A minibinder against the damage-inducible protein DinB

The surface that this binder covered on DinB, a damage-inducible protein from Sphingobacteriaceae, was mostly helical. It was rich in histidines, with leucines and tryptophans nearby and a polar loop carrying a serine and an arginine. All structures and binding outcomes here were computed, and none was measured.

Target sequence: MMKMSAYFIKLFGYDKATNLKLIELLKIAKECDEAIGLMAHLLVAQQIWLKRCKGENTVGGSLWPDWDIMEMEAIVLRNNTDWVNFLNTLNEQDFVKSVSYKNSRGTAFANRLEDVLAHVINHGTHHRAQIGQHLKLCGHNLPSTDYIFYIREQDA

Starting binder, 86 residues: SRELRRIFLRVANVAKRVIDDLDFFDRTFDALFGVYPASLAEPRPDPERLFRELEAVMDGAARRIMAESGDAPLVARLREQVRRAR

Modelled complex:
């Protein structure tokens, strides 16, 4: 029976692989700075959510960091390492416990950790779809980013 | 078209500069990104219509921020910057 931590580590593996795939296209894309900005936003949001899960302050910092596309691979790898390290600290009971956090306006929220984790994965998929749509408008063919195709490649 | 892209960027950059809350930003940007590709699909580009639709999105964002946070200085700055982007 798979532990919840192992399952989410698998989902973050998909997140990492798919982000790296799009970053390679973004490195060669012309006049596509909006898509680069969306990737940076996707990655900084992952950092914000991890801080929230750890009970750390998330006020401040840019939601649109001015990261060089040539440095984003390292950021993807760093984010994955940090998430995997966090997930490896968890017991099964932690996944149903609440994560409490505040937004930049001071409004308080509480969500089950398992729902926060699912949100981070879905948020990544949401923005990768936006990135892909923008890459297509910029004249680039897209690789498949569907989860099931990633799983098929892992099983091969 | 380059003109439609410039209009989109002018308005989207206002959101980038002014909105500092992740939830408000994501909702606003999703709405802006819904309008822009639809405008590119039109048989005749209409830059004035695109700007008006983006402006309406930003007005909706301003109203939501006011209702949910009460941050009148942020709302005023957002509205002023959208006016200047025209």
């Amino acid at each position: 029976m798979m532990k919840m931590s192992a399952y989410f580590i698998k989902l973050f593996g998909y997140d990492k692989a798919t982000n790296l795939k799009l970053i390679e296209l973004l490195k060669i894309a012309k006049e596509c700075d909006e898509a680069i900005g969306l990737m940076a936003h996707l990655l900084v949001a992952q950092q914000i959510w991890l801080k929230r899960c750890k009970g750390e302050n998330t006020v401040g910092g840019s939601l649109w960091p001015d990261w060089d596309i040539m440095e984003m691979e390292a950021i993807v790898l760093r984010n994955n390492t940090d998430w995997v390290n966090f997930l490896n600290t968890l017991n099964e009971q932690d996944f149903v416990k609440s994560v409490s956090y505040k937004n930049s306006r001071g409004t308080a929220f509480a969500n089950r950790l398992e729902d926060v984790l699912a949100h981070v994965i879905n948020h990544g998929t949401h923005h990768r779809a936006q990135i892909g749509q923008h890459l297509k408008l910029c004249g680039h063919n897209l690789p498949s980013t569907d989860y099931i195709f990633y799983i098929r490649e892992q099983d091969a | 078209s380059r003109e439609l892209r410039r209009i989109f960027l002018r308005v989207a950059n206002v959101a980038k500069r002014v909105i500092d809350d992740l939830d408000f930003f994501d909702r606003t940007f999703d709405a802006l990104f819904g309008v822009y590709p639809a405008s590119l699909a039109e048989p005749r580009p209409d830059p004035e219509r695109l700007f008006r639709e983006l402006e309406a999105v930003m007005d909706g964002a301003a109203r939501r921020i006011m209702a949910e946070s009460g941050d009148a200085p942020l709302v005023a700055r957002l509205r002023e910057q959208v006016r200047r982007a025209r």

The binder laid its second helix along this surface, with further contacts from its first and third helices and two loops. Every swap was made in the binder, on the current lead, which at first was the starting design.

The first trial, Asp71Leu, replaced a loop aspartate that formed a salt bridge with the target's Arg105. Computed binding went down, and the variant could not be placed on the target with confidence. Leucine cannot pair with an arginine's charge, so the lost bridge was the likely cause.

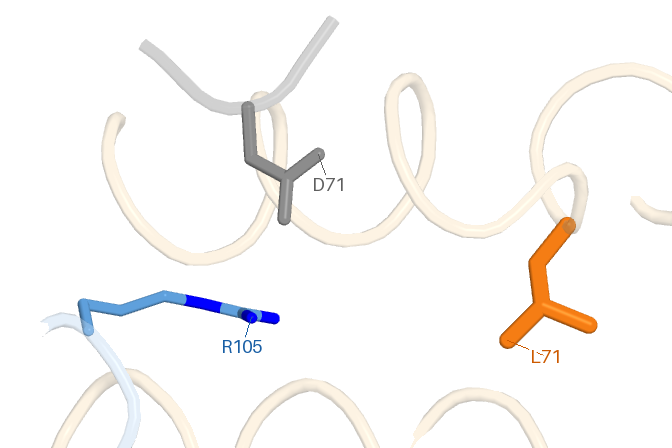
Asp71Leu laid onto the earlier pose, with the old side chain in gray, the new one in orange and the target's Arg105 in blue. In every panel, a dashed line is a polar contact in that particular model; the text counts only contacts that most of the models share.

Asp20Ser changed the binder's other salt-bridge partner for Arg105, in the loop before the second helix. This variant was expected to be a weaker binder. Its pose was uncertain, but the result suggested that the arginine was best held by carboxylates from both loops.

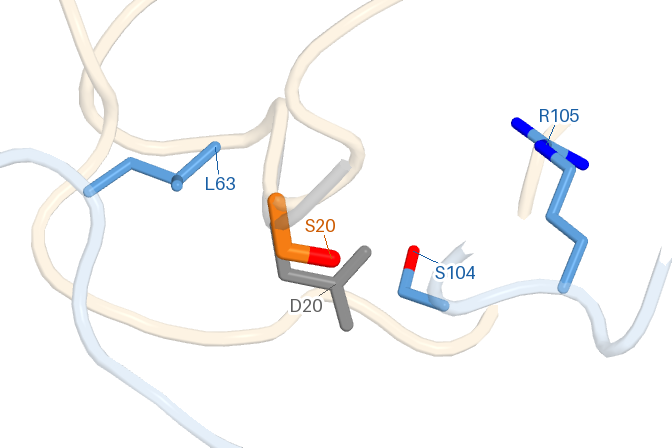
Asp20Ser beside the target's Leu63, Ser104 and Arg105.

Next door, Asp21Asn altered a residue that hydrogen-bonded to the backbone and side chain of the target's Ser104. Computed binding fell, and no reliable pose emerged. Asparagine turns one acceptor oxygen into a donor group, which may have suited that particular arrangement poorly.

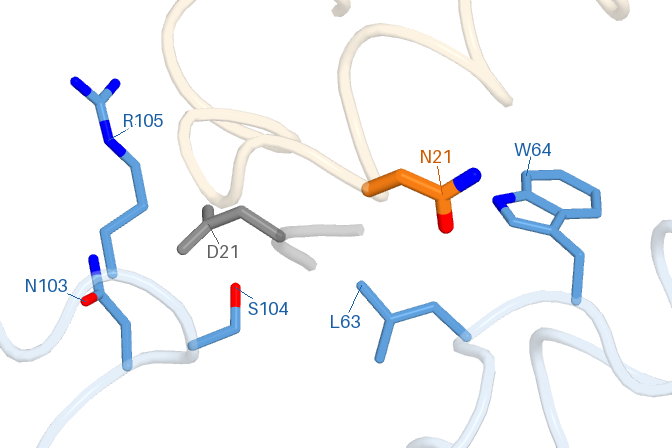
Asp21Asn with the target's Asn103, Ser104 and Arg105.

In the second helix, Asp26His replaced an aspartate hydrogen-bonded to the target's His41 and His123. The prediction was for weaker binding, with no settled placement. A compact carboxylate is a good partner for clustered histidines, and another imidazole probably could not reproduce its bonds.

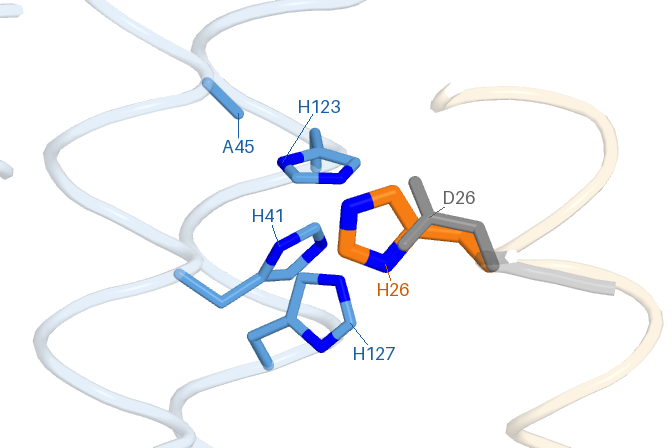
Asp26His overlaid on the earlier pose, among the target's His41, His123 and His127.

Leu9Met, in the first helix, changed a residue that only grazed the target's Glu34. Computed binding stayed about level, and the swap was not kept. The methionine rested against Glu34, while the binder's Asp21 lost its bond to the target's Ser104 backbone, apparently with little net effect.

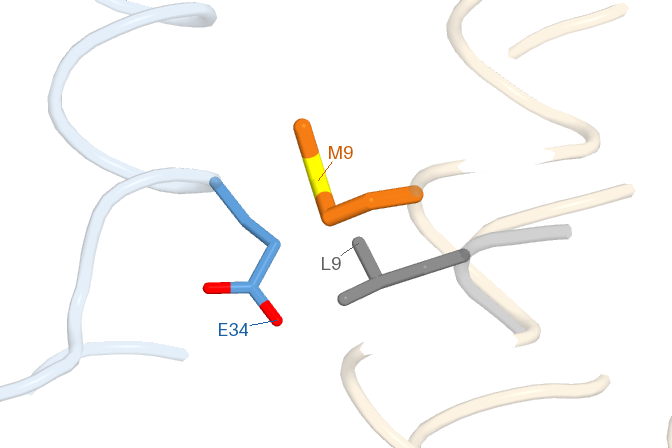
Leu9Met next to the target's Glu34.

Phe29Gln exchanged a second-helix ring that lay against the target's Leu38 and Trp64. Computed binding dropped, leaving the pose in doubt. A flexible, polar amide was presumably a poor substitute for an aromatic ring on that hydrophobic patch.

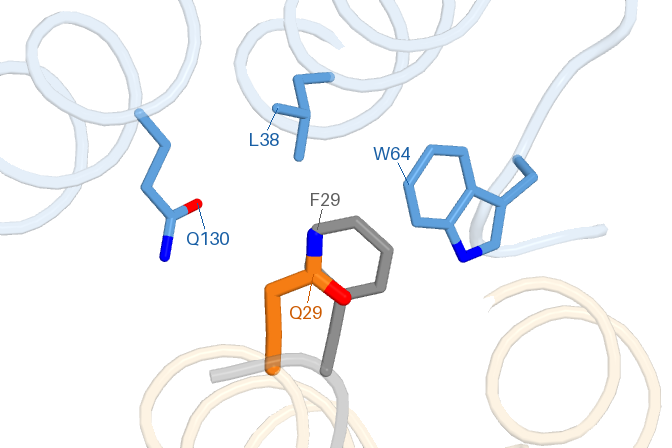
Phe29Gln with the target's Leu38, Trp64 and Gln130.

Near the start of the same helix, Leu22Glu replaced a leucine in contact with the target's Leu63. The result was a weaker predicted binder that could not be positioned reliably. The likely cost was putting a charge against a nonpolar neighbour.

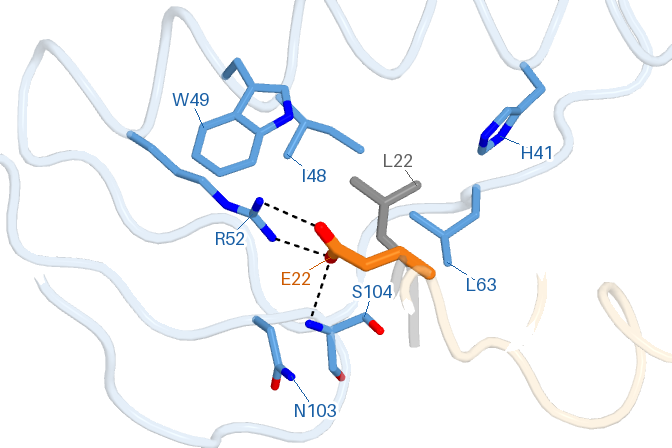
Leu22Glu amid the target's Ile48, Trp49, Arg52 and Leu63.

Pro37Leu changed a proline farther along the second helix, where it sat against the target's Gln133. Computed binding went up, and this variant became the current lead. The leucine only brushed the target's Gln133 and Leu137, but contacts shifted elsewhere. The binder's Phe29 reached the target's Gln130, Asp20 traded its Arg105 bridge for a hydrogen bond to Ser104, and Asp21 now held Ser104 through its own backbone in place of its earlier bonds. Proline lacks the amide hydrogen that a regular helix needs, so removing it may have let the helix seat better.

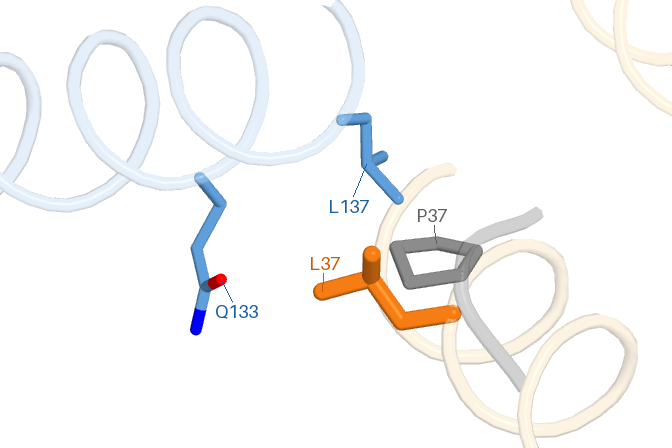
Pro37Leu near the target's Gln133 and Leu137.

On that lead, Leu22Pro replaced a leucine now nestled against the target's Ala45, Trp49 and Leu63. Computed binding fell sharply, and no dependable pose remained. Proline probably both gave up hydrophobic contact and constrained the local backbone.

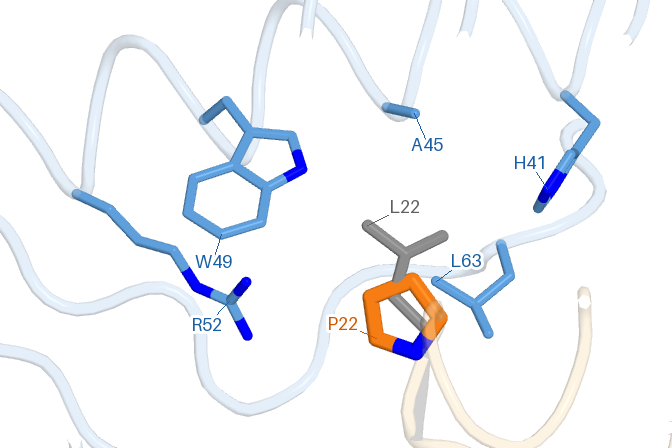
Leu22Pro with the target's Ala45, Trp49 and Leu63.

Arg5Asn shortened a first-helix residue that formed a salt bridge with the target's Glu34 and a hydrogen bond to the backbone of its Glu31. Predicted binding hardly moved, so the current lead stood. Asn5 made no lasting contact, but the binder's Lys16 picked up a bridge to Glu34, which may have compensated.

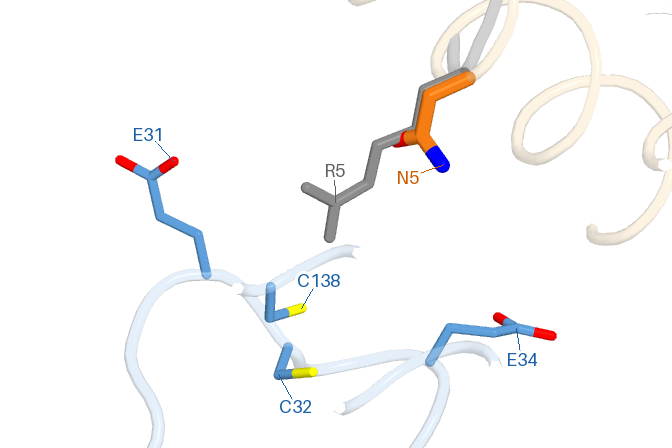
Arg5Asn beside the target's Glu31 and Glu34.

Leu22Lys returned to the leucine lying against the target's Ala45, Trp49 and Leu63. This variant was expected to be a much weaker binder, and its placement was unresolved. With both charges disfavored, the position appeared to need a nonpolar side chain.

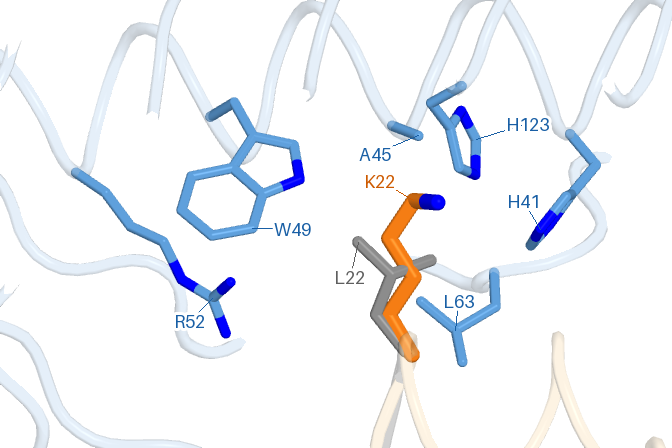
Leu22Lys superimposed on the earlier pose, with the target's Ala45, Trp49, Arg52 and Leu63.

Asp21Gln changed the loop aspartate that, in the current lead, touched and hydrogen-bonded to the target's Asn103 and held Ser104 through its backbone. Computed binding was essentially unchanged, and the aspartate stayed. The glutamine leaned on the target's Arg105 instead. A charge here therefore seemed dispensable in this lead, and the earlier loss with asparagine may have reflected either its shorter reach or the different loop contacts of the starting design.

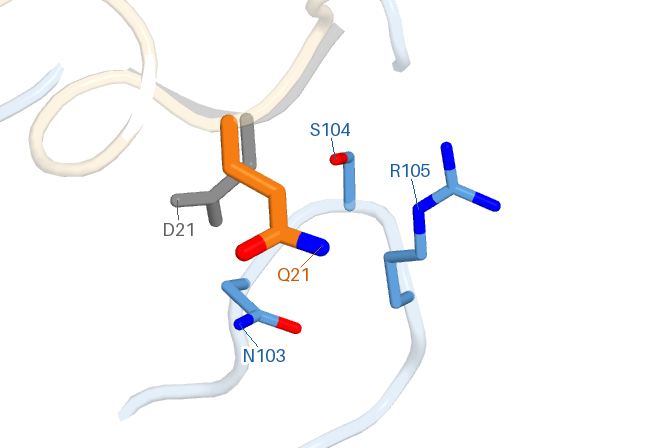
Asp21Gln alongside the target's Asn103, Ser104 and Arg105.

Phe29Tyr added a hydroxyl to the ring that rested on the target's Leu38 and Gln130. Computed binding rose by a large margin, making this the current lead, with Leu37 retained. The tyrosine kept both contacts, also pressed against the target's Glu34 and Trp64, and hydrogen-bonded to its Glu34 and His134. Elsewhere in the binder, Lys16 took over the Glu34 salt bridge from Arg5, and Phe25 regained contact with the target's Leu63. The site seemed to reward a ring for its hydrophobic part and a polar tip for its rim, whereas glutamine had offered polarity without the ring.

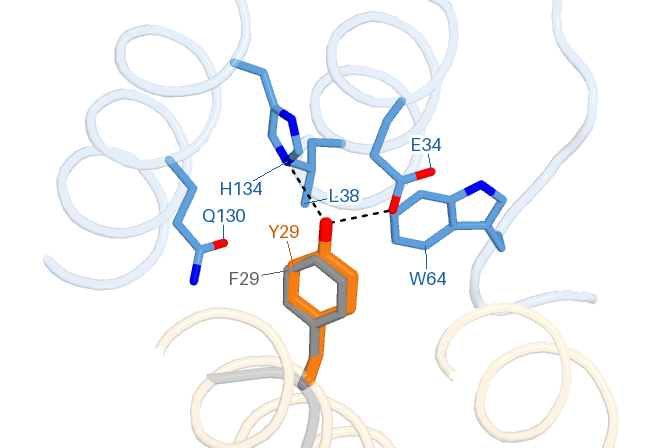
Phe29Tyr among the target's Glu34, Leu38, Trp64, Gln130 and His134.

Asp23Glu lengthened a second-helix residue that scarcely reached the target's Trp49. Computed binding held steady, and the swap was left behind. The glutamate formed a salt bridge with the target's Arg52, and the binder's Leu22 met the target's Ile48, but the binder's Asp20 and Asp21 lost hydrogen bonds to the target's Asn103 and Ser104 between them. Gains and losses may have cancelled.

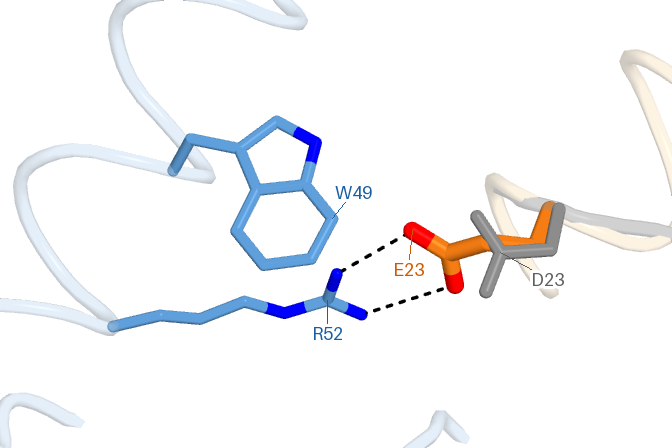
Asp23Glu with the target's Trp49 and Arg52.

In the first helix, Phe8Tyr modified a ring in glancing contact with the target's Glu34 and His134. The variant was expected to bind about as well as the current lead, which stayed in place. The tyrosine remained just as peripheral, so its hydroxyl probably had no well-placed partner.

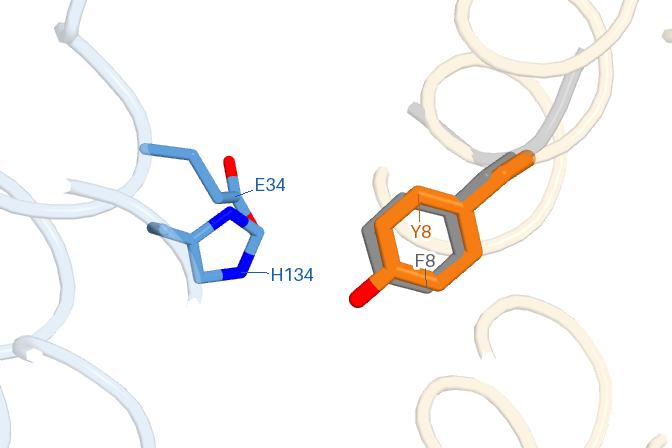
Phe8Tyr near the target's Glu34 and His134.

Phe24Glu replaced a second-helix ring that had no persistent contact with the target. Computed binding increased, and the swap joined the current lead. Glu24 made no stable contact either, so its own contacts did not explain the gain. However, the binder's Asp20 recovered its bridge to the target's Arg105, and Glu68 in the third helix hydrogen-bonded to the target's Asn103 and lay against Arg105. Removing the ring or adding the charge may have helped these parts settle around the arginine.

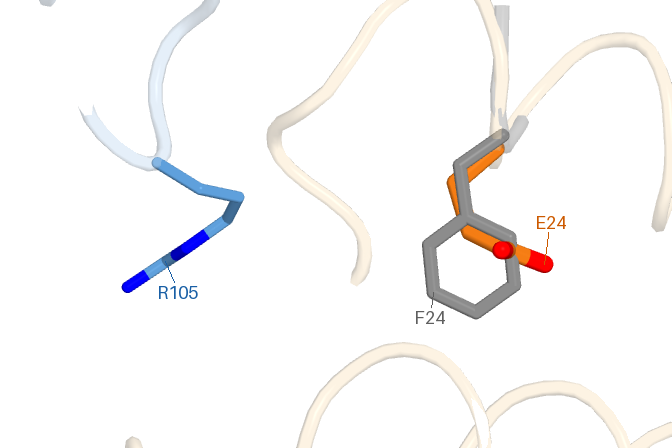
Phe24Glu and the target's Arg105.

Asp30Ser trimmed a second-helix aspartate that rested on the target's His126 and hydrogen-bonded to both it and Gln130. There was no appreciable change in computed binding, and the current lead was retained. Serine kept both hydrogen bonds, suggesting that they mattered more here than the charge.

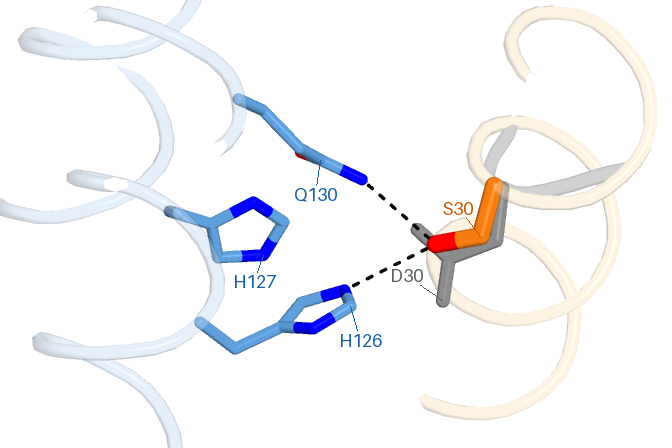
Asp30Ser with the target's His126, His127 and Gln130.

Asp26Ser made the same exchange one turn earlier, where the aspartate now hydrogen-bonded to the target's His41, His123 and His127. Computed binding went down. The serine only skimmed those histidines, and the binder's Ser69 lost its hydrogen bond to the target's Arg105. Together with Asp26His, this pointed to a need for a carboxylate able to span the cluster.

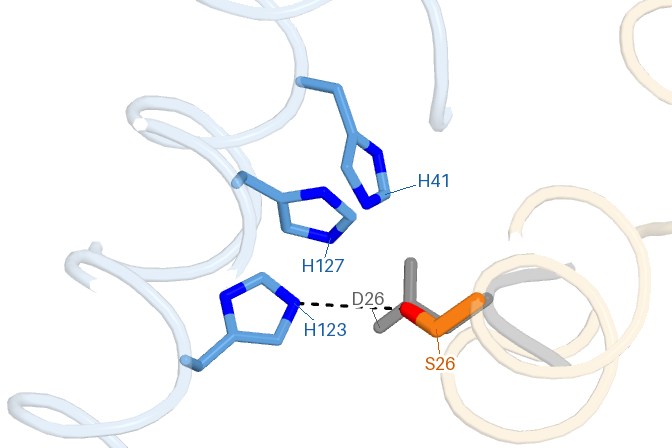
Asp26Ser facing the target's His41, His123 and His127.

The best design overall was Phe24Glu + Phe29Tyr + Pro37Leu. It was expected to be a far stronger binder than the start, and its interface was predicted with confidence.

Final sequence: SRELRRIFLRVANVAKRVIDDLDEFDRTYDALFGVYLASLAEPRPDPERLFRELEAVMDGAARRIMAESGDAPLVARLREQVRRAR

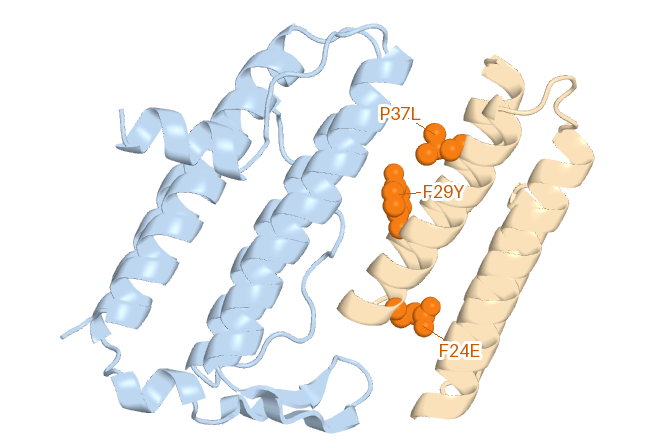
The whole final complex, with the target in pale blue, the binder in pale orange and the side chains that differ from the start as orange spheres.

The predictions favored a binder anchored by its second helix. That meant a nonpolar leucine at position 22 against the target's Ala45, Trp49 and Leu63, an aspartate at 26 for the histidine cluster, and a tyrosine at 29 to cover the target's Leu38 and Trp64 while bonding to its Glu34 and His134. Outside that helix, they favored aspartates at binder positions 20 and 71 around the target's Arg105. Glutamate at 24 and leucine at 37 were also preferred, probably for indirect reasons.

Binder position 30 accepted either of two small hydrogen-bonding side chains, positions 5, 8, 9 and 23 tolerated the swaps tried, and position 21 gave mixed results. What the predictions disfavored was charge or proline at 22, histidine or serine at 26, loss of the ring at 29, and removal of the acid at either 20 or 71.